The target is a bacterial glucosamine-1-phosphate N-acetyltransferase, or possibly one domain of it: MLKASDLFEFPESLPFASVFTDELAPWLWVPLIAEALKAFEFEPLAVKVPAGLHIEGQVFIHPSVKLPPYGSIKGPAYIGAGTELRPGVFIRGNVIAGENCVLGNSCEFKNCLLLDGVQVPHFSYVGDSVLGNKAHLGAGVTCSNLRLDQANVPVQMSDGSRCDSGLRKLGALVGDAAEVGCNAVLNPGSILGRRALVMPTMAFRGTLGANSIAFIREQIKTAPRMD

The starting design is a minibinder of 78 residues: GNMLQDVLDIIEDAKSEEEFLAALAAYMIDAVQENSGDDFTKDFLFALFQALVDAESKEEAKERARQMIKEYEEEKQQ

Predicted structure:
Amino acid sequence: MLKASDLFEFPESLPFASVFTDELAPWLWVPLIAEALKAFEFEPLAVKVPAGLHIEGQVFIHPSVKLPPYGSIKGPAYIGAGTELRPGVFIRGNVIAGENCVLGNSCEFKNCLLLDGVQVPHFSYVGDSVLGNKAHLGAGVTCSNLRLDQANVPVQMSDGSRCDSGLRKLGALVGDAAEVGCNAVLNPGSILGRRALVMPTMAFRGTLGANSIAFIREQIKTAPRMD
Amino acid sequence: GNMLQDVLDIIEDAKSEEEFLAALAAYMIDAVQENSGDDFTKDFLFALFQALVDAESKEEAKERARQMIKEYEEEKQQ
């Protein structure tokens, strides 16, 4: 059975290792984000907050974080050392970001765990998701988290079997060092193995194994207009 | 190393489309990882991969590789 340790090495830099255990199915880390943040002892902010940056609720920001001139952060949230928040970032609560991440321009984050060195630089939505160490989302990548019929999100296992995640909202589980090309959509419950690549503009679903590339071959078809 | 020669060898040595895709994928994953901080090179590698898998013959794939890698290397030198 797929385990979180197949996708992720939980970093020593984050003080939540006792919550996110290796033996769980990786999608079961998503509901643990809120639990981890409830148990965390927040202190008053020790950073100078730019006038255009709105912060509310319980938020930890390591003093070395690069803050943007404007954006919005709603707690609970934990932002690790060396992480850069870029202009227009929108953090909507239950967000844990590790060390040296980029939470980029006009990106929206909700109920997600970003391990260390994660790059989400431009115009992405990341909800109900886990992004592994050094994972990179190209510009405009969407981690879609809700089915149109709003049923629980299924997860397609590597052996082709399907599993009910038990979650009505579930985005993507993006393994350590995986790369997602610009403007790809990761459909609800998508799993990318370590070092996996998803080519740009794809609507991906299912499970992509470690060290694998997902791509499509397109042929542009044309037809004349009839008057 | 020498990206053009590596890619040409992959194209020439493959005995089937499955071998070609597997060898090319392995090369591209490693190349993207080696260039993790260089968005220009990563964008090129994505484009190169797609162009090669879309090619209809070994000769077309080689022609695309020569042209695209030459242009990439020239732009990188500027």

The site is a group of target loops. Its nonpolar part includes Leu197, Met199, Pro200, Ile213 and Phe215, and its polar residues include His136, Glu179, Arg195 and Arg217. The binder meets it with helix 2, which supplies Glu17, Leu21, Ala25, Ile29, Asp30, Val32 and Gln33, and helix 3, which supplies Lys42, Phe46, Phe49, Gln50 and Val53. All structures and binding effects here are computed rather than measured, so they may be mistaken. Each mutant is made from the running best, initially the starting design, and compared with it.

## Mutant 1: Q50P

For the Q50P mutant, predicted affinity declines sharply. The binder's Gln50, in helix 3, hydrogen-bonds to the backbone of target Ile216. Proline gives up that bond and rests against target Met199, while binder Asp54 gains a salt bridge to target Arg217. Proline also lacks the amide hydrogen that a helix needs, so distortion of helix 3 may matter more than any single contact.

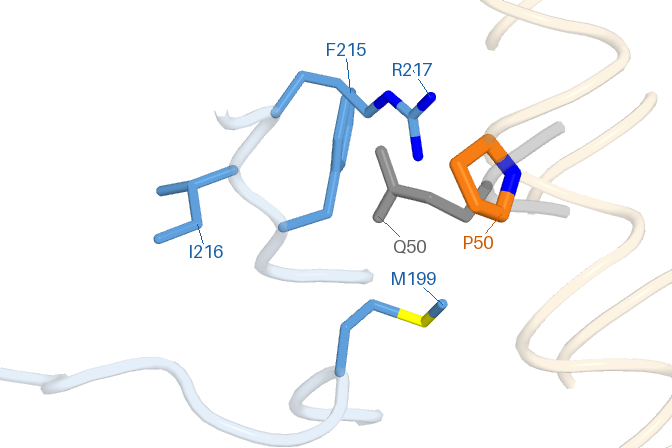
Q50P beside target Met199, Phe215, Ile216 and Arg217, with the old side chain in gray, the new one in orange and target residues in blue. Only one of the repeated predictions is pictured each time, with dashes for its possible hydrogen bonds; the text counts only contacts that most of the models share.

## Mutant 2: D30Q, V32K and Q33W

Helix 2 is changed by D30Q, V32K and Q33W, and what follows for modelled binding is severe impairment. Originally, binder Asp30 pairs with target Arg195, Val32 lies against target Glu179 and Leu197, and Gln33 touches Arg195 while hydrogen-bonding to the backbone of target Ala177. The mutant cannot be placed reliably on the target. A charge beside Leu197 or a bulky ring at position 33 could be responsible, but the three effects cannot be separated.

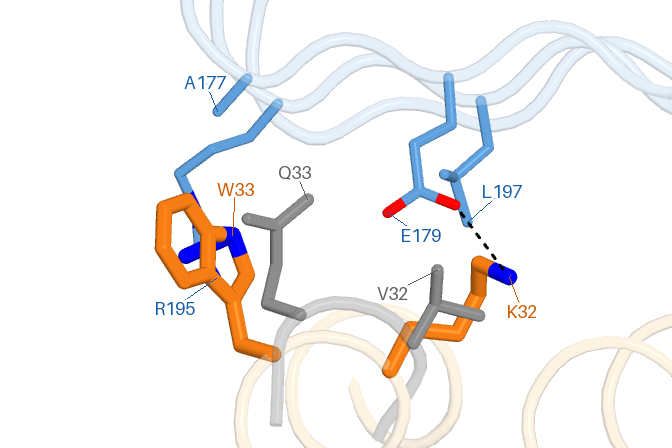
Q33W and V32K with target Ala177, Glu179, Arg195 and Leu197.

## Mutant 3: D30W

D30W is predicted to weaken binding to the target. The binder's aspartate forms a salt bridge with target Arg195, whereas tryptophan finds no lasting partner. The cost may come from the lost charge pair, from a large nonpolar ring with nothing to cover, or from both.

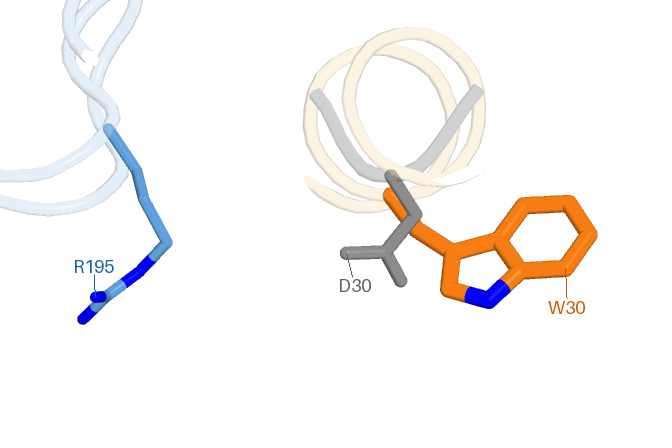
D30W beside target Arg195.

## Mutant 4: I29M, V32M and K42R

The combination of I29M, V32M and K42R is likely a major setback. Binder Ile29 touches target Arg195, Leu197, Asn211, Ser212 and Ile213, but methionine loses Arg195 and Ile213. Met32 keeps target Leu197 and loses Glu179. In helix 3, Arg42 preserves the lysine's hydrogen bond to target His136 and salt bridge to Glu179, and also leans on the histidine. Binder Gln33, though unchanged, lets go of Ala177 and Arg195.

The losses cluster on helix 2, suggesting that flexible methionines seat it less well than compact, branched side chains, although no change is tested alone.

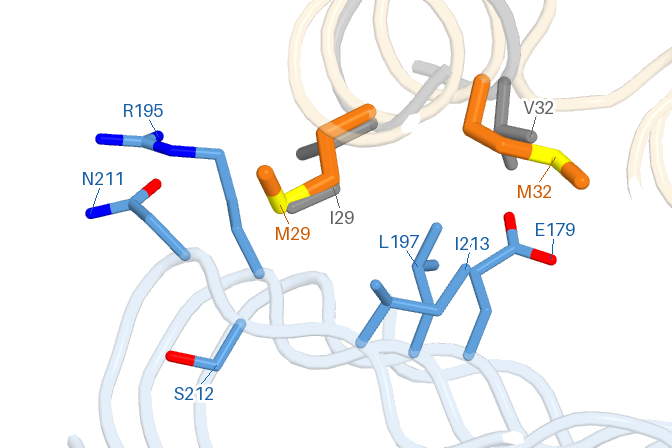
I29M and V32M with target Glu179, Arg195, Leu197, Asn211, Ser212 and Ile213.

## Mutant 5: I29L, F46S and F49Y

With I29L, F46S and F49Y, computed affinity falls steeply. Besides reshaping binder Ile29, these changes alter Phe46, which covers target Leu197, Met199 and Pro200, and Phe49, which covers Met199, Ile213 and Phe215. No dependable binding arrangement emerges. Serine removes a whole ring and tyrosine brings a hydroxyl into nonpolar surroundings, so there are several plausible causes.

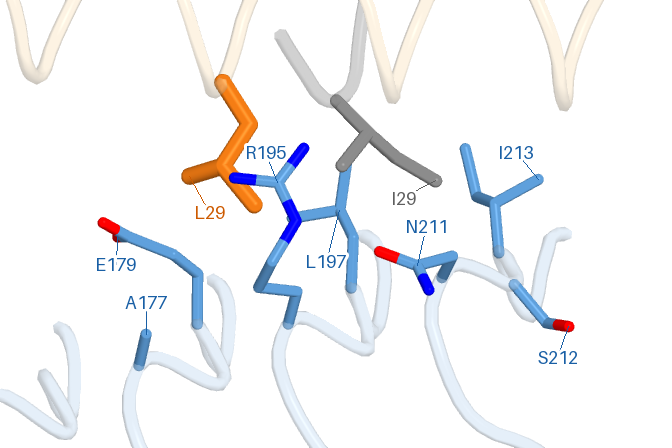
I29L with target residues including Arg195, Leu197, Asn211, Ser212 and Ile213.

## Mutant 6: A25Y

The binder is changed by A25Y, and the expected result is a heavy loss of binding. Ala25, in helix 2, sets its methyl group against target Ile213. With tyrosine there, the position of the binder becomes uncertain. The ring is probably too large for the gap and holds the helix off the target.

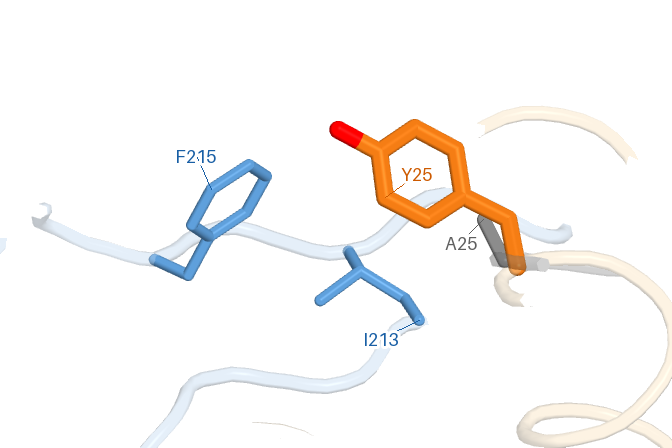
A25Y beside target Ile213 and Phe215.

## Mutant 7: F46Y, F49M and V53Q

Together, F46Y, F49M and V53Q greatly weaken predicted binding. Binder Phe46, Phe49 and Val53 form a nonpolar stripe along helix 3, with the valine against target Phe215 and its backbone hydrogen-bonded to target Arg217. The mutant yields no trustworthy complex from which to read contacts. Adding polar groups and removing a ring may spoil the stripe, but no one change can be blamed.

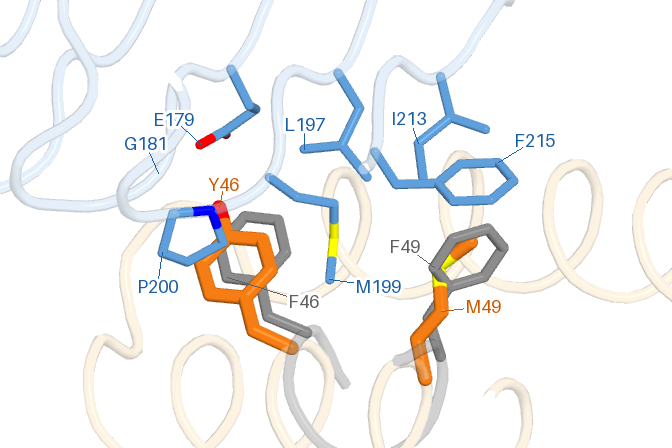
F46Y and F49M with target residues including Leu197, Met199, Pro200, Ile213 and Phe215.

## Mutant 8: L52V

L52V is likely a wash. Although it lies in helix 3, binder position 52 makes no persistent contact with the target as either leucine or valine. The smaller side chain appears to be tolerated, and the starting design remains the running best.

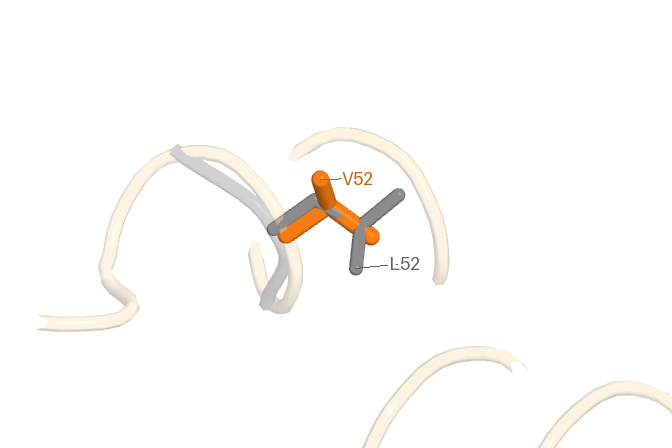
L52V, with no target residue near enough to be drawn.

## Mutant 9: F49E

For the F49E mutant, modelled affinity drops drastically. The ring of binder Phe49 sits against target Met199, Ile213 and Phe215, and with glutamate no reliable placement is found. Burying a carboxylate strips it of water, and these nonpolar side chains offer nothing in return. That penalty and the missing ring are reasonable explanations.

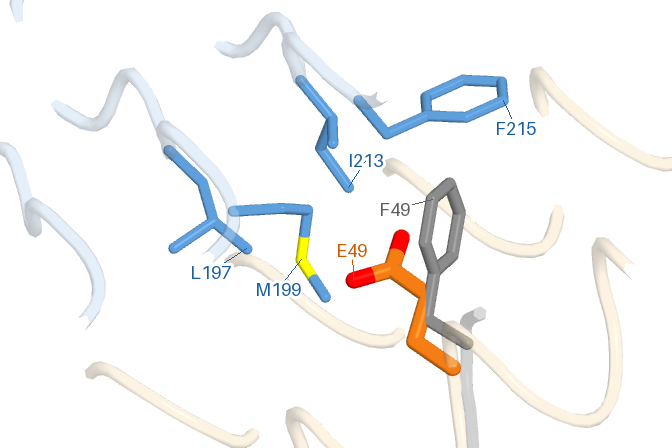
F49E among target Leu197, Met199, Ile213 and Phe215.

## Mutant 10: A25V

The binder is changed by A25V, and what follows for predicted binding is enhancement. Like alanine, valine contacts target Ile213, and its added methyl groups probably fill the space more snugly. Taken with A25Y, this suggests room for a little extra bulk, but not for a large ring.

Binder Asp30 meanwhile loses its salt bridge to target Arg195. That pair therefore seems dispensable here, and the cost of D30W may owe something to the tryptophan itself. The A25V mutant becomes the running best.

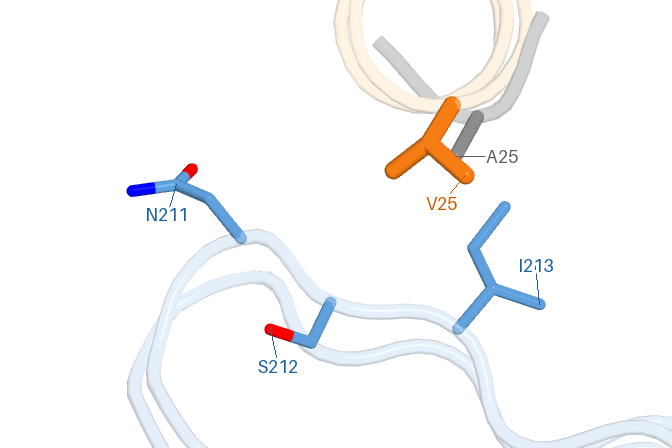
A25V beside target Asn211, Ser212 and Ile213.

## Mutant 11: D39E

D39E leaves computed binding essentially unchanged. Binder Asp39, in helix 3, only grazes target His136, whereas the longer glutamate lies against it and forms a hydrogen bond. The new contact brings no clear benefit, perhaps because water competes for the same groups. The change is not kept.

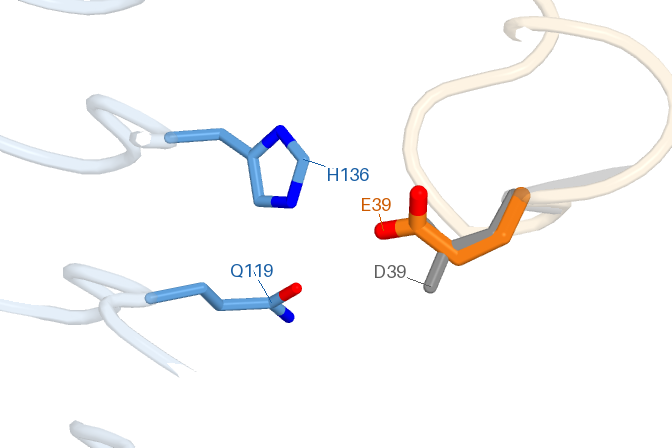
D39E near target Gln119 and His136.

## Mutant 12: N2G

N2G likely makes no difference to binding. Position 2 lies in a loop at the binder's amino terminus, where neither asparagine nor glycine engages the target consistently. The running best keeps its asparagine.

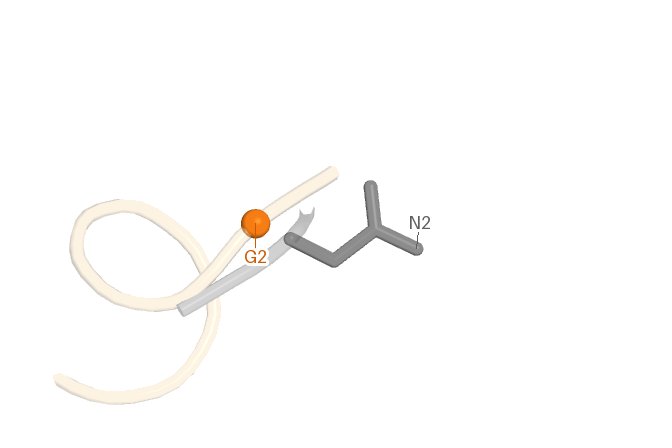
N2G, with no target residue in range to be shown.

## Mutant 13: M28I, L52V and D54N

With M28I, L52V and D54N, predicted affinity improves. In helix 2, binder Met28 only brushes target Ile213, but isoleucine packs against it. In helix 3, Asp54 has little contact with target Arg217, and asparagine instead hydrogen-bonds to the backbone of target Glu218. Position 52 still has no regular partner. Elsewhere, binder Phe46 gains contact with target Glu179 and Gly181, and Gln50 trades its bond to target Ile216 for packing against Met199.

Since L52V alone has little effect in the starting design, the gain plausibly comes from Ile28, Asn54 or both, though neither is isolated. The dispensable Ile216 bond also supports helix distortion as the trouble with Q50P. All three changes join A25V in the running best.

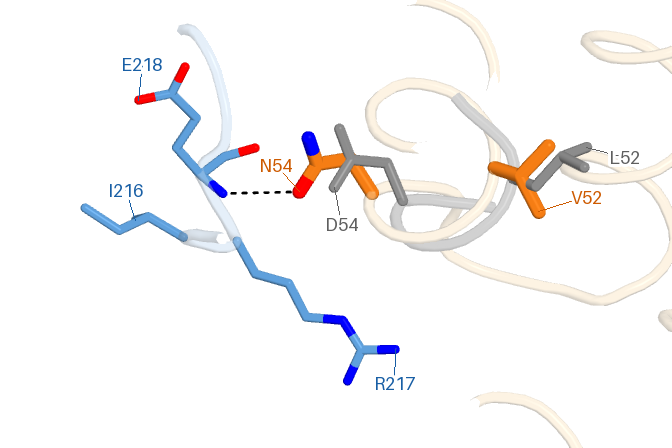
D54N and L52V with target Ile216, Arg217 and Glu218.

## Mutant 14: E12Q

The binder is changed by E12Q, with no net effect expected on binding. Position 12 is in helix 1, and neither glutamate nor glutamine holds a contact with the target. Its charge seems to matter little, and the change is not carried forward.

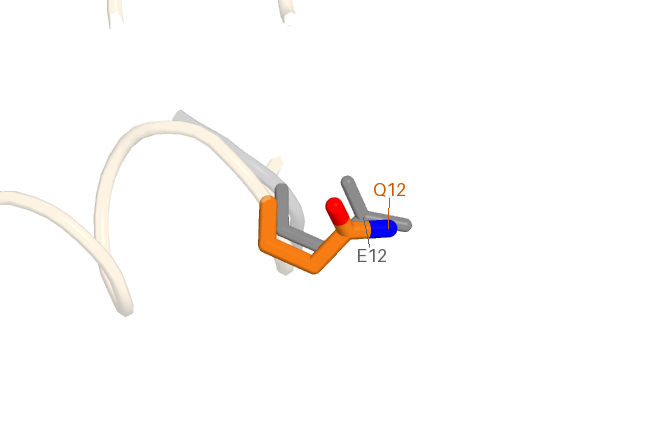
E12Q, with no target residue close enough to appear.

## Mutant 15: F49M

F49M weakens modelled binding dramatically. Binder Phe49 spans target Met199, Ile213 and Phe215, and with methionine the complex can no longer be predicted with confidence. This isolates one change from mutant 7, now in a different background. Because methionine is also nonpolar, the result suggests that the site needs the broad, rigid shape of the ring as well as its hydrophobicity.

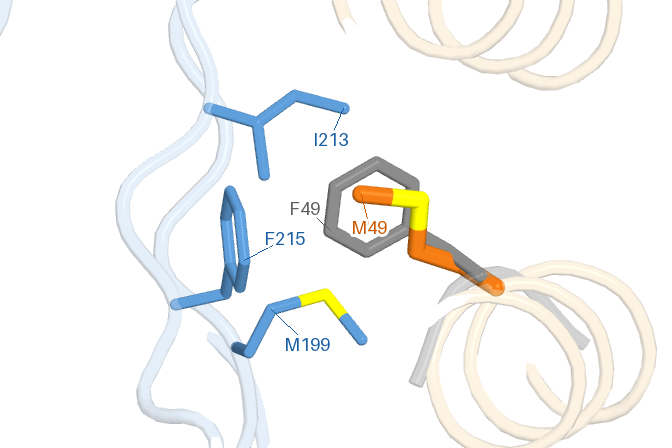
F49M among target Met199, Ile213 and Phe215.

## Mutant 16: E17D, A22K and A26S

The combination of E17D, A22K and A26S is likely neutral. All lie in the binder's helix 2. Aspartate at position 17 keeps the glutamate's salt bridge to target Arg217, and binder Leu21 gains contact with that arginine. Positions 22 and 26 have no stable target contact before or after, which probably explains why they accept polar residues. The running best stands.

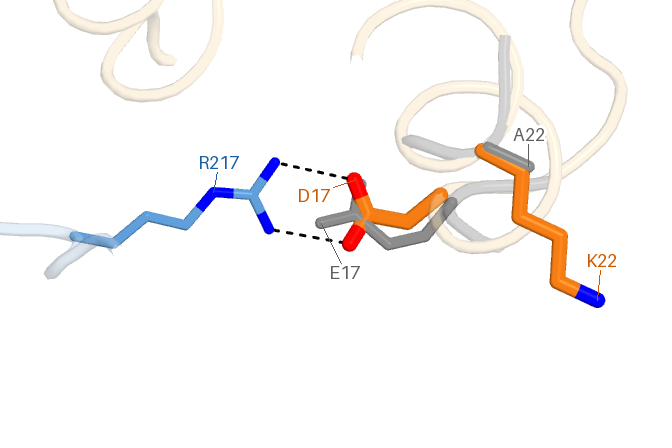
E17D and A22K with target Arg217.

## The final design

The best design overall is mutant 13, carrying A25V, M28I, L52V and D54N: GNMLQDVLDIIEDAKSEEEFLAALVAYIIDAVQENSGDDFTKDFLFALFQAVVNAESKEEAKERARQMIKEYEEEKQQ

It is predicted to bind far better than the starting design, and its interface is modelled with confidence.

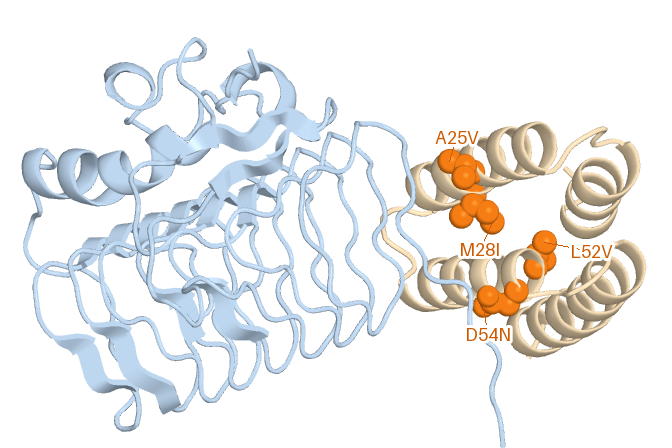
The whole final complex, with the target in pale blue, the binder in pale orange and the side chains that differ from the start as orange spheres.

## What the target wants

The predictions favor close nonpolar packing over target Leu197, Met199, Ile213 and Phe215. On binder helix 3, the evidence is clearest for phenylalanine at position 49, flanked by Phe46 and Val53. On helix 2, they favor valine at 25 and compact, branched residues at 28, 29 and 32, with Leu21 against target Phe215. The preferences at 28, 29, 32, 46 and 53 rest on combined changes and are less certain.

Polar contacts surround this core in the final model. An acidic binder residue at 17 pairs with target Arg217, and Lys42 meets target His136 and Glu179. Binder Gln33 and Asn54 bond to the target backbone at Ala177 and Glu218, and Glu56 reaches target Gln219. An added hydrogen bond does not guarantee a predicted gain, as D39E shows, and the changes tried at binder positions 2, 12, 22, 26 and 52 appear to matter little.

The predictions argue against proline at binder position 50, a large aromatic residue at 25 or 30, and a charged or flexible replacement for the ring at 49.